# Reading a minibinder's interface with a bacterial acetyltransferase-domain protein

Our starting design was a helical minibinder of 67 residues, modelled against a bacterial N-acetyltransferase domain-containing protein. The structures were computed rather than measured, so take every effect on binding as a prediction.

The target: MKDIFLEAAGIYLRPPREEDLEGDWYGWLNDMAVTRFQNKGIFPNTREKQREYYNFVMGSKNDVVFAIVEKEGDRHIGSVGLHKIDWVHRSAELGIVIGERGSWGKGYGKAAWGLITGYGFNVLNLHRIYAIVMEGNLGSVRCAEENGFRKEGEIRDFFYKNGAYHRVLYFNAIREDFERKDGRRP

The starting binder: MTDAEIERVLREGGFTPAQLRYWRAFVRHIRRARSPEERERRRRDLLYVFRFVLAPVEEREGVRLEL

From the binder's second helix, Ala18, Gln19 and Tyr22 lay against target Asn122 and Val123, while Arg28 and Arg32 formed salt bridges with target Asp3. From the third helix, Asp45 paired with target Arg17, and Tyr48, Val49 and Phe50 met a largely hydrophobic surface. In the following loop, Arg51 hydrogen-bonded to the target's backbone and Phe52 reached target Trp87 and Leu124.

Each variant was built on the best design so far, which we'll call the parent, and compared with it.

## 1. H29F/V49T/F50L

The H29F/V49T/F50L variant was predicted to bind the target far worse. In the parent, binder Val49 had rested on target Phe66 and Tyr119, Phe50 had touched target Val123, and His29 had no steady partner. The variant could not be placed with confidence, so we had no new contacts to read and no way to divide the blame.

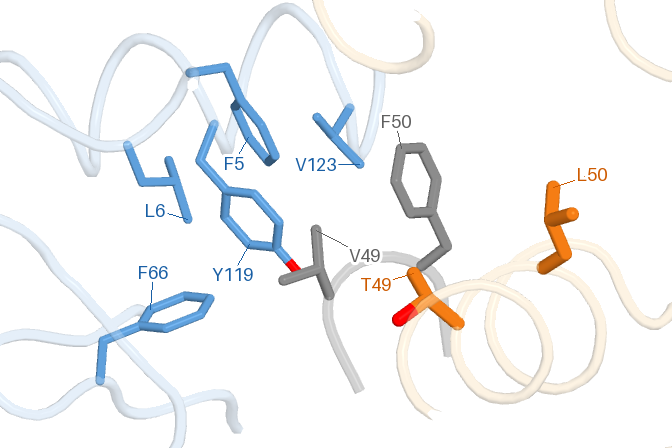
V49T and F50L, laid onto the parent's pose near target Phe66, Tyr119 and Val123, with old side chains gray, new ones orange and target residues blue. The close-ups each come from a single predicted structure, whose polar contacts are dashed; only those that persist from model to model count as bonds in the text.

## 2. H29W

Carrying H29W, the binder was severely impaired in predicted binding. The tryptophan did find partners, hydrogen-bonding to target Asp3 and packing against Phe5 and Pro15. But the pose shifted, and binder Gln19 and Tyr22 lost their hydrogen bonds to target Val123 and Asn122. A bulky ring here probably gained its contacts at the expense of the rest of the helix.

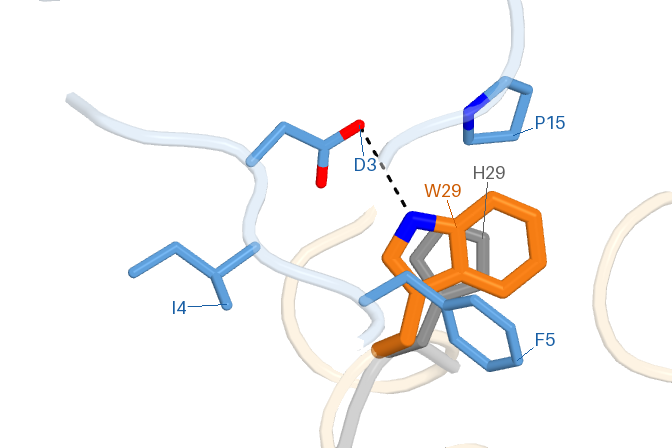
H29W near target Asp3, Phe5 and Pro15, with the old binder laid onto the new pose.

## 3. R41E/D45E/V49D

The R41E/D45E/V49D mutations badly compromised predicted affinity, and no reliable pose emerged. All three lay in the binder's third helix, where Arg41 had sat close to the like-charged target Arg17 and Asp45 had paired with it. Putting aspartate at 49, against target Phe66 and Tyr119, was a plausible culprit, since burying a charge is costly, but its effect was not isolated.

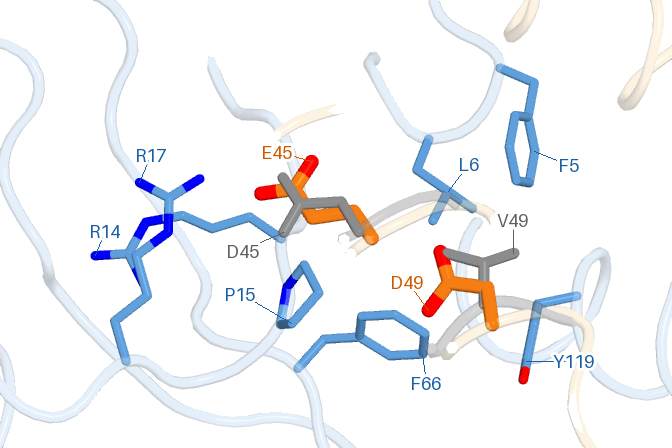
V49D and D45E, laid onto the parent's pose near target Pro15, Arg17, Phe66 and Tyr119.

## 4. Q19L

The predicted outcome for Q19L was a loss against the parent. Leucine still touched target Val123, but it lacked the amide with which glutamine had hydrogen-bonded to that residue's backbone. Farther away, binder Phe52 lost contact with target Val64. The inference was that position 19 contributed a polar bond that packing alone could not replace.

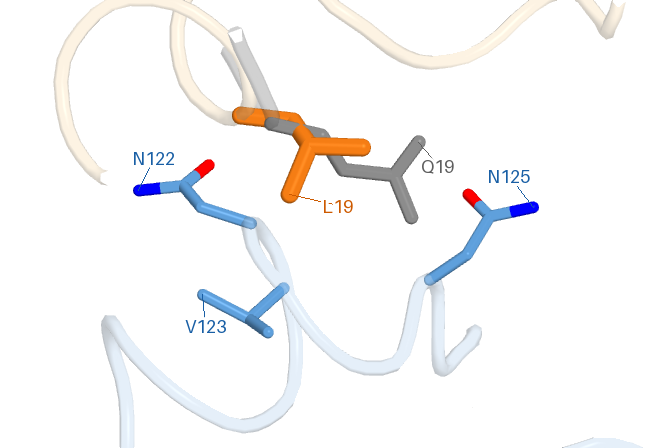
Q19L beside target Asn122, Val123 and Asn125.

## 5. R28N

With R28N, predicted binding stayed put, so we kept the parent. The shorter, neutral asparagine gave up the salt bridge to target Asp3 and found nothing in its place. That bridge was apparently dispensable, perhaps because binder Arg32 paired with the same aspartate.

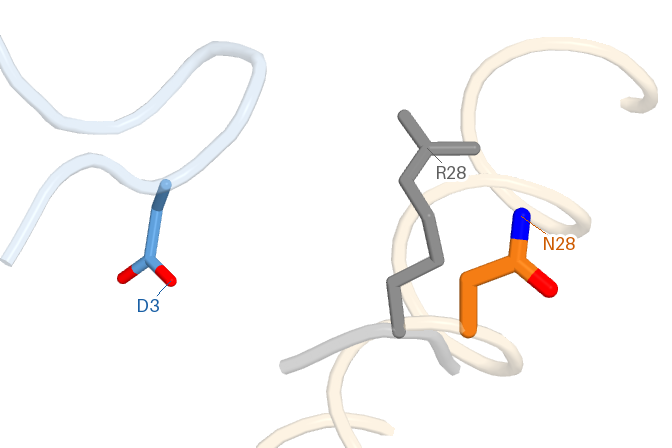
R28N near target Asp3.

## 6. R21A

The R21A variant was predicted to bind about as well as the parent, and was not kept. Arg21, on the binder's second helix, had only grazed target Pro186, and alanine made no lasting contact. There seems to have been little to lose.

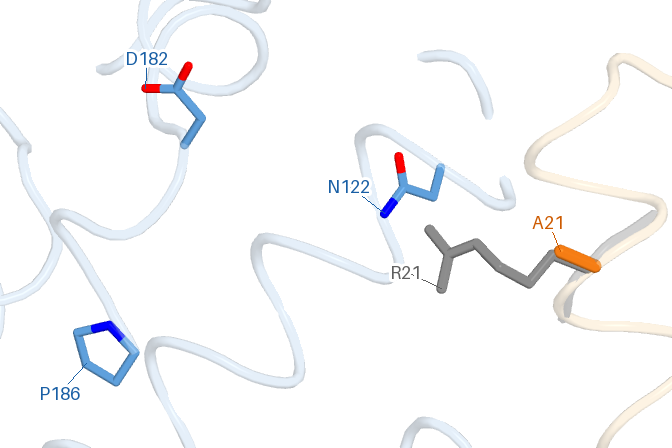
R21A near target Asn122, Asp182 and Pro186.

## 7. V49T

Carrying V49T alone, the binder was essentially unchanged in predicted binding, and the parent stayed. Threonine, branched like valine and similar in size, preserved both the packing and the backbone hydrogen bond with target Tyr119, while trading Phe66 for Phe5. So this mutation by itself did not account for the first variant's loss.

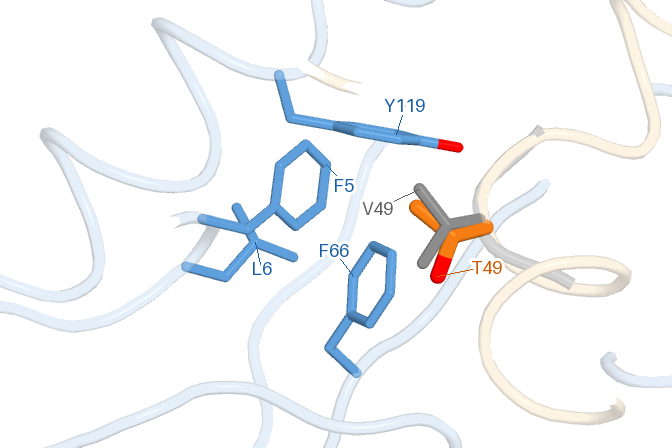
V49T among target Phe5, Leu6, Phe66 and Tyr119.

## 8. R51N

The R51N mutation sharply compromised predicted affinity, leaving no dependable pose. From the binder's loop, arginine had hydrogen-bonded to the backbone of target Val57, Met58, Ser60 and Asp63. Its long side chain ends in a fan of donors well suited to backbone carbonyls, and asparagine probably had neither the reach nor the geometry to substitute.

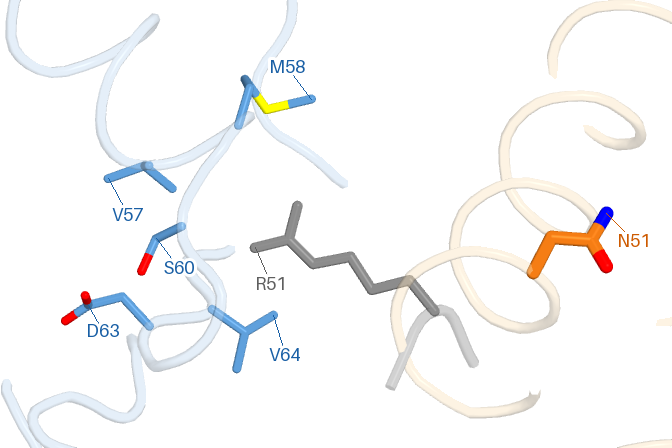
R51N, laid onto the parent's pose near target Val57, Met58, Ser60 and Asp63.

## 9. R32V/R41E/V49Y

For R32V/R41E/V49Y, the computed outcome was a loss. Binder Val32 touched target Met1 and Asp3 but could form no salt bridge, and Glu41 made no steady contact, despite its charge suiting target Arg17. Tyr49 left target Phe66 and Tyr119 for Val64 and Leu124. As with H29W, the pose moved and the hydrogen bonds from binder Gln19 and Tyr22 disappeared. Tyrosine may have been too large for valine's place, though the other mutations could have contributed.

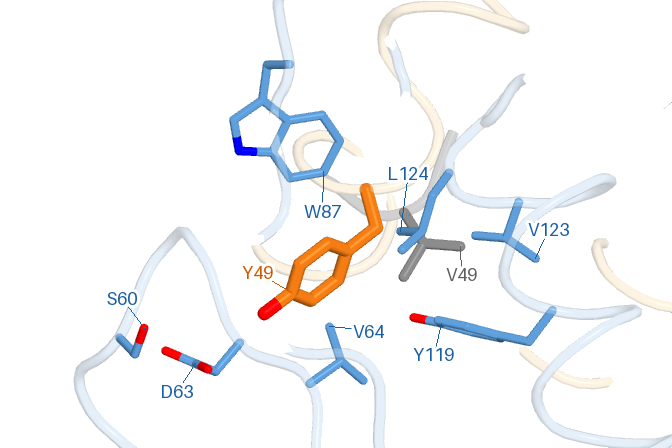
V49Y near target Val64, Tyr119 and Leu124, with the old binder laid onto the new pose.

## 10. Y22W/R31A/L67I

With Y22W/R31A/L67I, predicted binding went up, and this became the parent. Tyr22 had packed against target Phe5, Asn122 and Val123 and hydrogen-bonded to Asn122. Tryptophan gave up that bond but spread across target Leu6, Gly118, Tyr119, Asn122 and Val123. Binder positions 31 and 67 had no steady target contact before or after. The broader ring was therefore a likely explanation, although it was never tested alone.

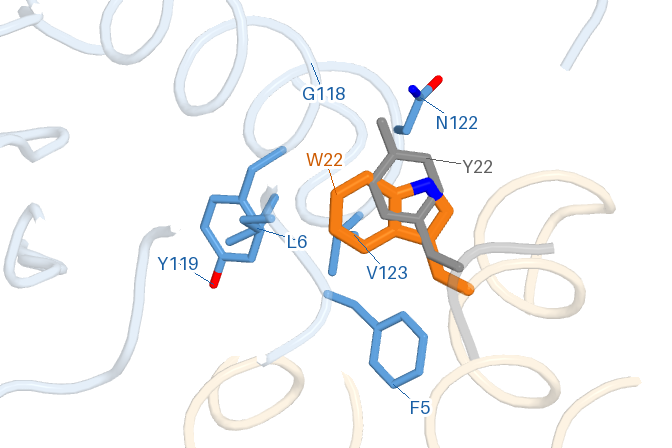
Y22W against target Leu6, Gly118, Tyr119, Asn122 and Val123.

## 11. E61M

The E61M variant was predicted to bind better, and it was carried forward as the parent. Position 61 lay in the binder's fourth helix, where neither glutamate nor methionine steadily touched the target. Elsewhere, binder His29 came to rest on target Ile4, but the contacts did not really explain the gain.

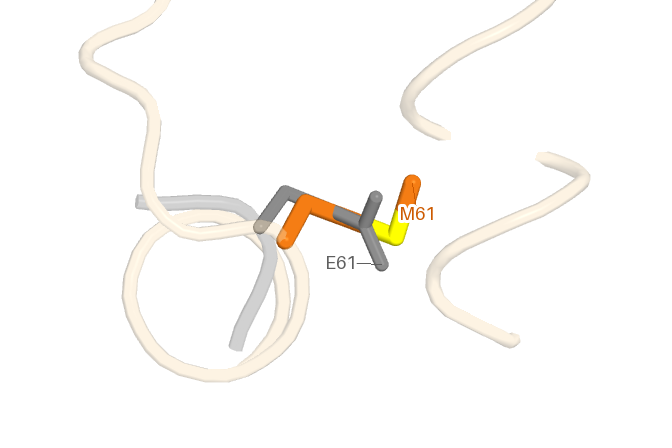
E61M, with no target residue close enough to be drawn.

## 12. Y48N

Carrying Y48N, the binder was greatly impaired in modelled binding. Tyrosine had nestled among target Pro15, Pro16, Met58, Val64 and Phe66 and hydrogen-bonded to the backbone of Val65. Asparagine retained only Pro15, and binder Arg51 also lost its bond to target Met58. Presumably a small polar side chain left this hydrophobic pocket unfilled and fell short of the backbone partner.

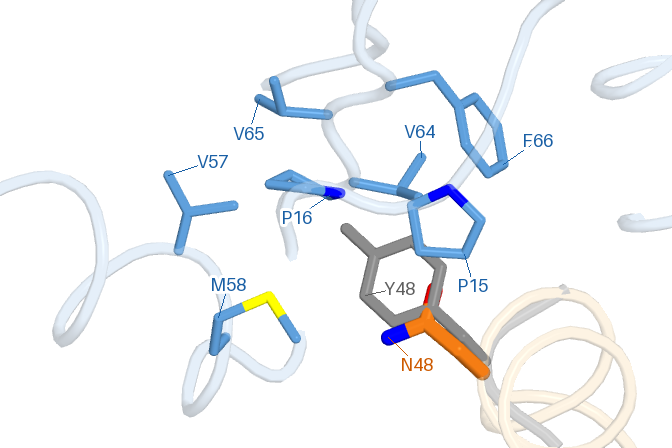
Y48N among target Pro15, Pro16, Met58, Val64, Val65 and Phe66.

## 13. R32I/R51P/F52S

The R32I/R51P/F52S mutations heavily compromised predicted affinity. Binder Ile32 lost the salt bridge to target Asp3. Pro51 touched target Leu124 but made none of arginine's hydrogen bonds. Ser52 bonded to the backbone of target Lys61 and still met Trp87, yet gave up phenylalanine's packing on Val64 and Leu124. Given R51N, losing the arginine might have been enough, so the other two mutations were hard to judge.

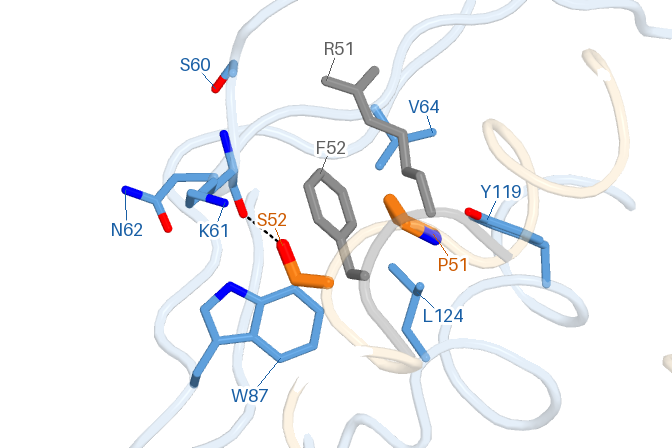
F52S and R51P near target Ser60, Lys61, Val64, Trp87 and Leu124.

## 14. L46A

The predicted outcome for L46A was a wash, and the parent remained. Although position 46 shared a helix with binder Asp45 and Tyr48, neither leucine nor alanine there made steady contact with the target, which fitted the lack of effect.

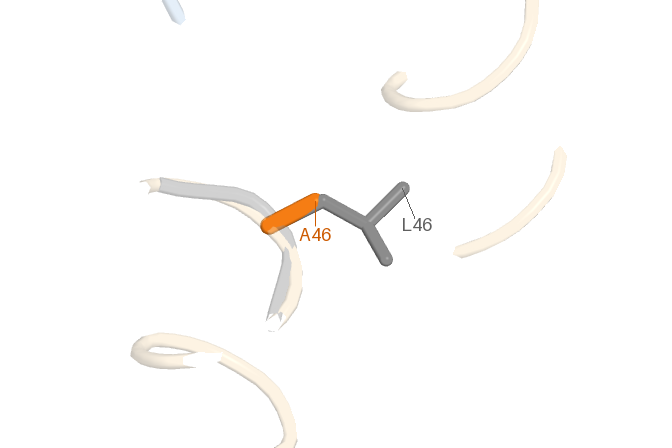
L46A, with no target residue near enough to be shown.

## 15. A25G

With A25G, computed binding held steady, and again we kept the parent. Ala25, in the binder's second helix, had rested against target Asp3, which glycine only brushed. Glycine tends to weaken helices, but neither that nor the missing methyl group seemed to matter much.

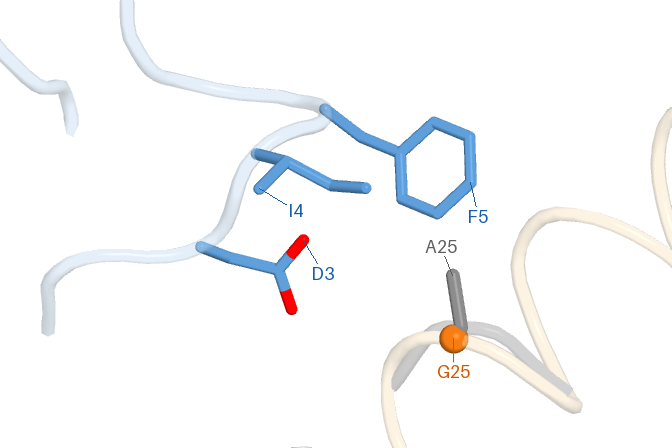
A25G near target Asp3, Ile4 and Phe5.

## 16. A25G/V53P/P56A

The A25G/V53P/P56A variant was predicted to bind about as well as the parent, and was not adopted. Binder Gly25 now skimmed target Phe5. In the binder's loop, Pro53 kept valine's contact with target Leu124 and added Val123, while position 56, in the fourth helix, had no steady partner either way. The added packing brought no clear net benefit.

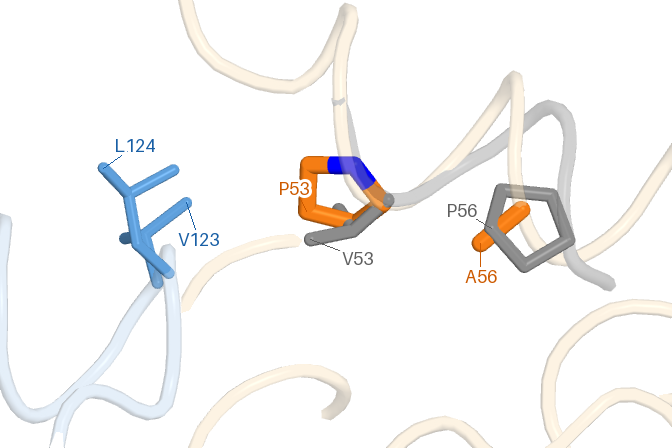
V53P and P56A near target Val123 and Leu124.

## What this target wants

The best design came from variant 11. It carried Y22W/R31A/E61M/L67I, had a confidently modelled interface, and was predicted to bind better than the start.

Its sequence: MTDAEIERVLREGGFTPAQLRWWRAFVRHIARARSPEERERRRRDLLYVFRFVLAPVEERMGVRLEI

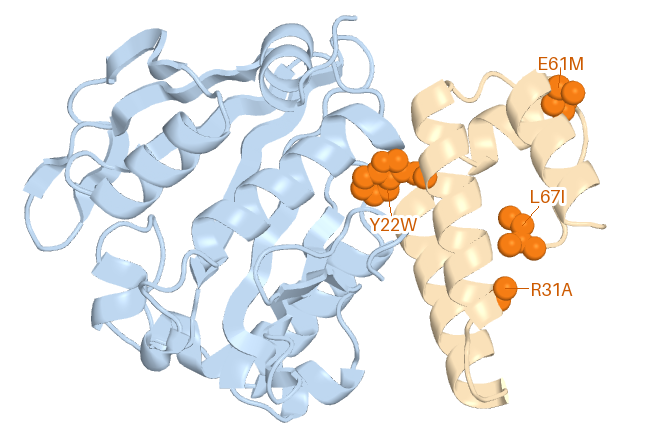
The whole final complex, with the target pale blue, the binder pale orange and side chains that differ from the start as orange spheres.

The predictions most clearly favored keeping binder Tyr48, whose ring filled the pocket around target Pro15, Val64 and Phe66, and Arg51, whose long side chain reached the backbone from target Val57 to Ser60. They also favored glutamine at binder position 19, hydrogen-bonded to target Val123.

With less certainty, they favored a broad aromatic at binder position 22, over target Gly118 and Tyr119, and a compact, uncharged valine or threonine at 49. Binder Phe50, Phe52 and the salt bridges from Arg32 and Asp45 stayed in the interface but were never tested singly. Met61 helped for reasons unseen, while positions 21, 25, 28 and 46 each tolerated a smaller side chain.

They argued against shortening binder residues 48 or 51, removing the amide at 19, or placing a bulky ring at 29, and probably against a charge or a large ring at 49. In these models, a new contact was a poor trade when it came with a shifted pose and broken hydrogen bonds.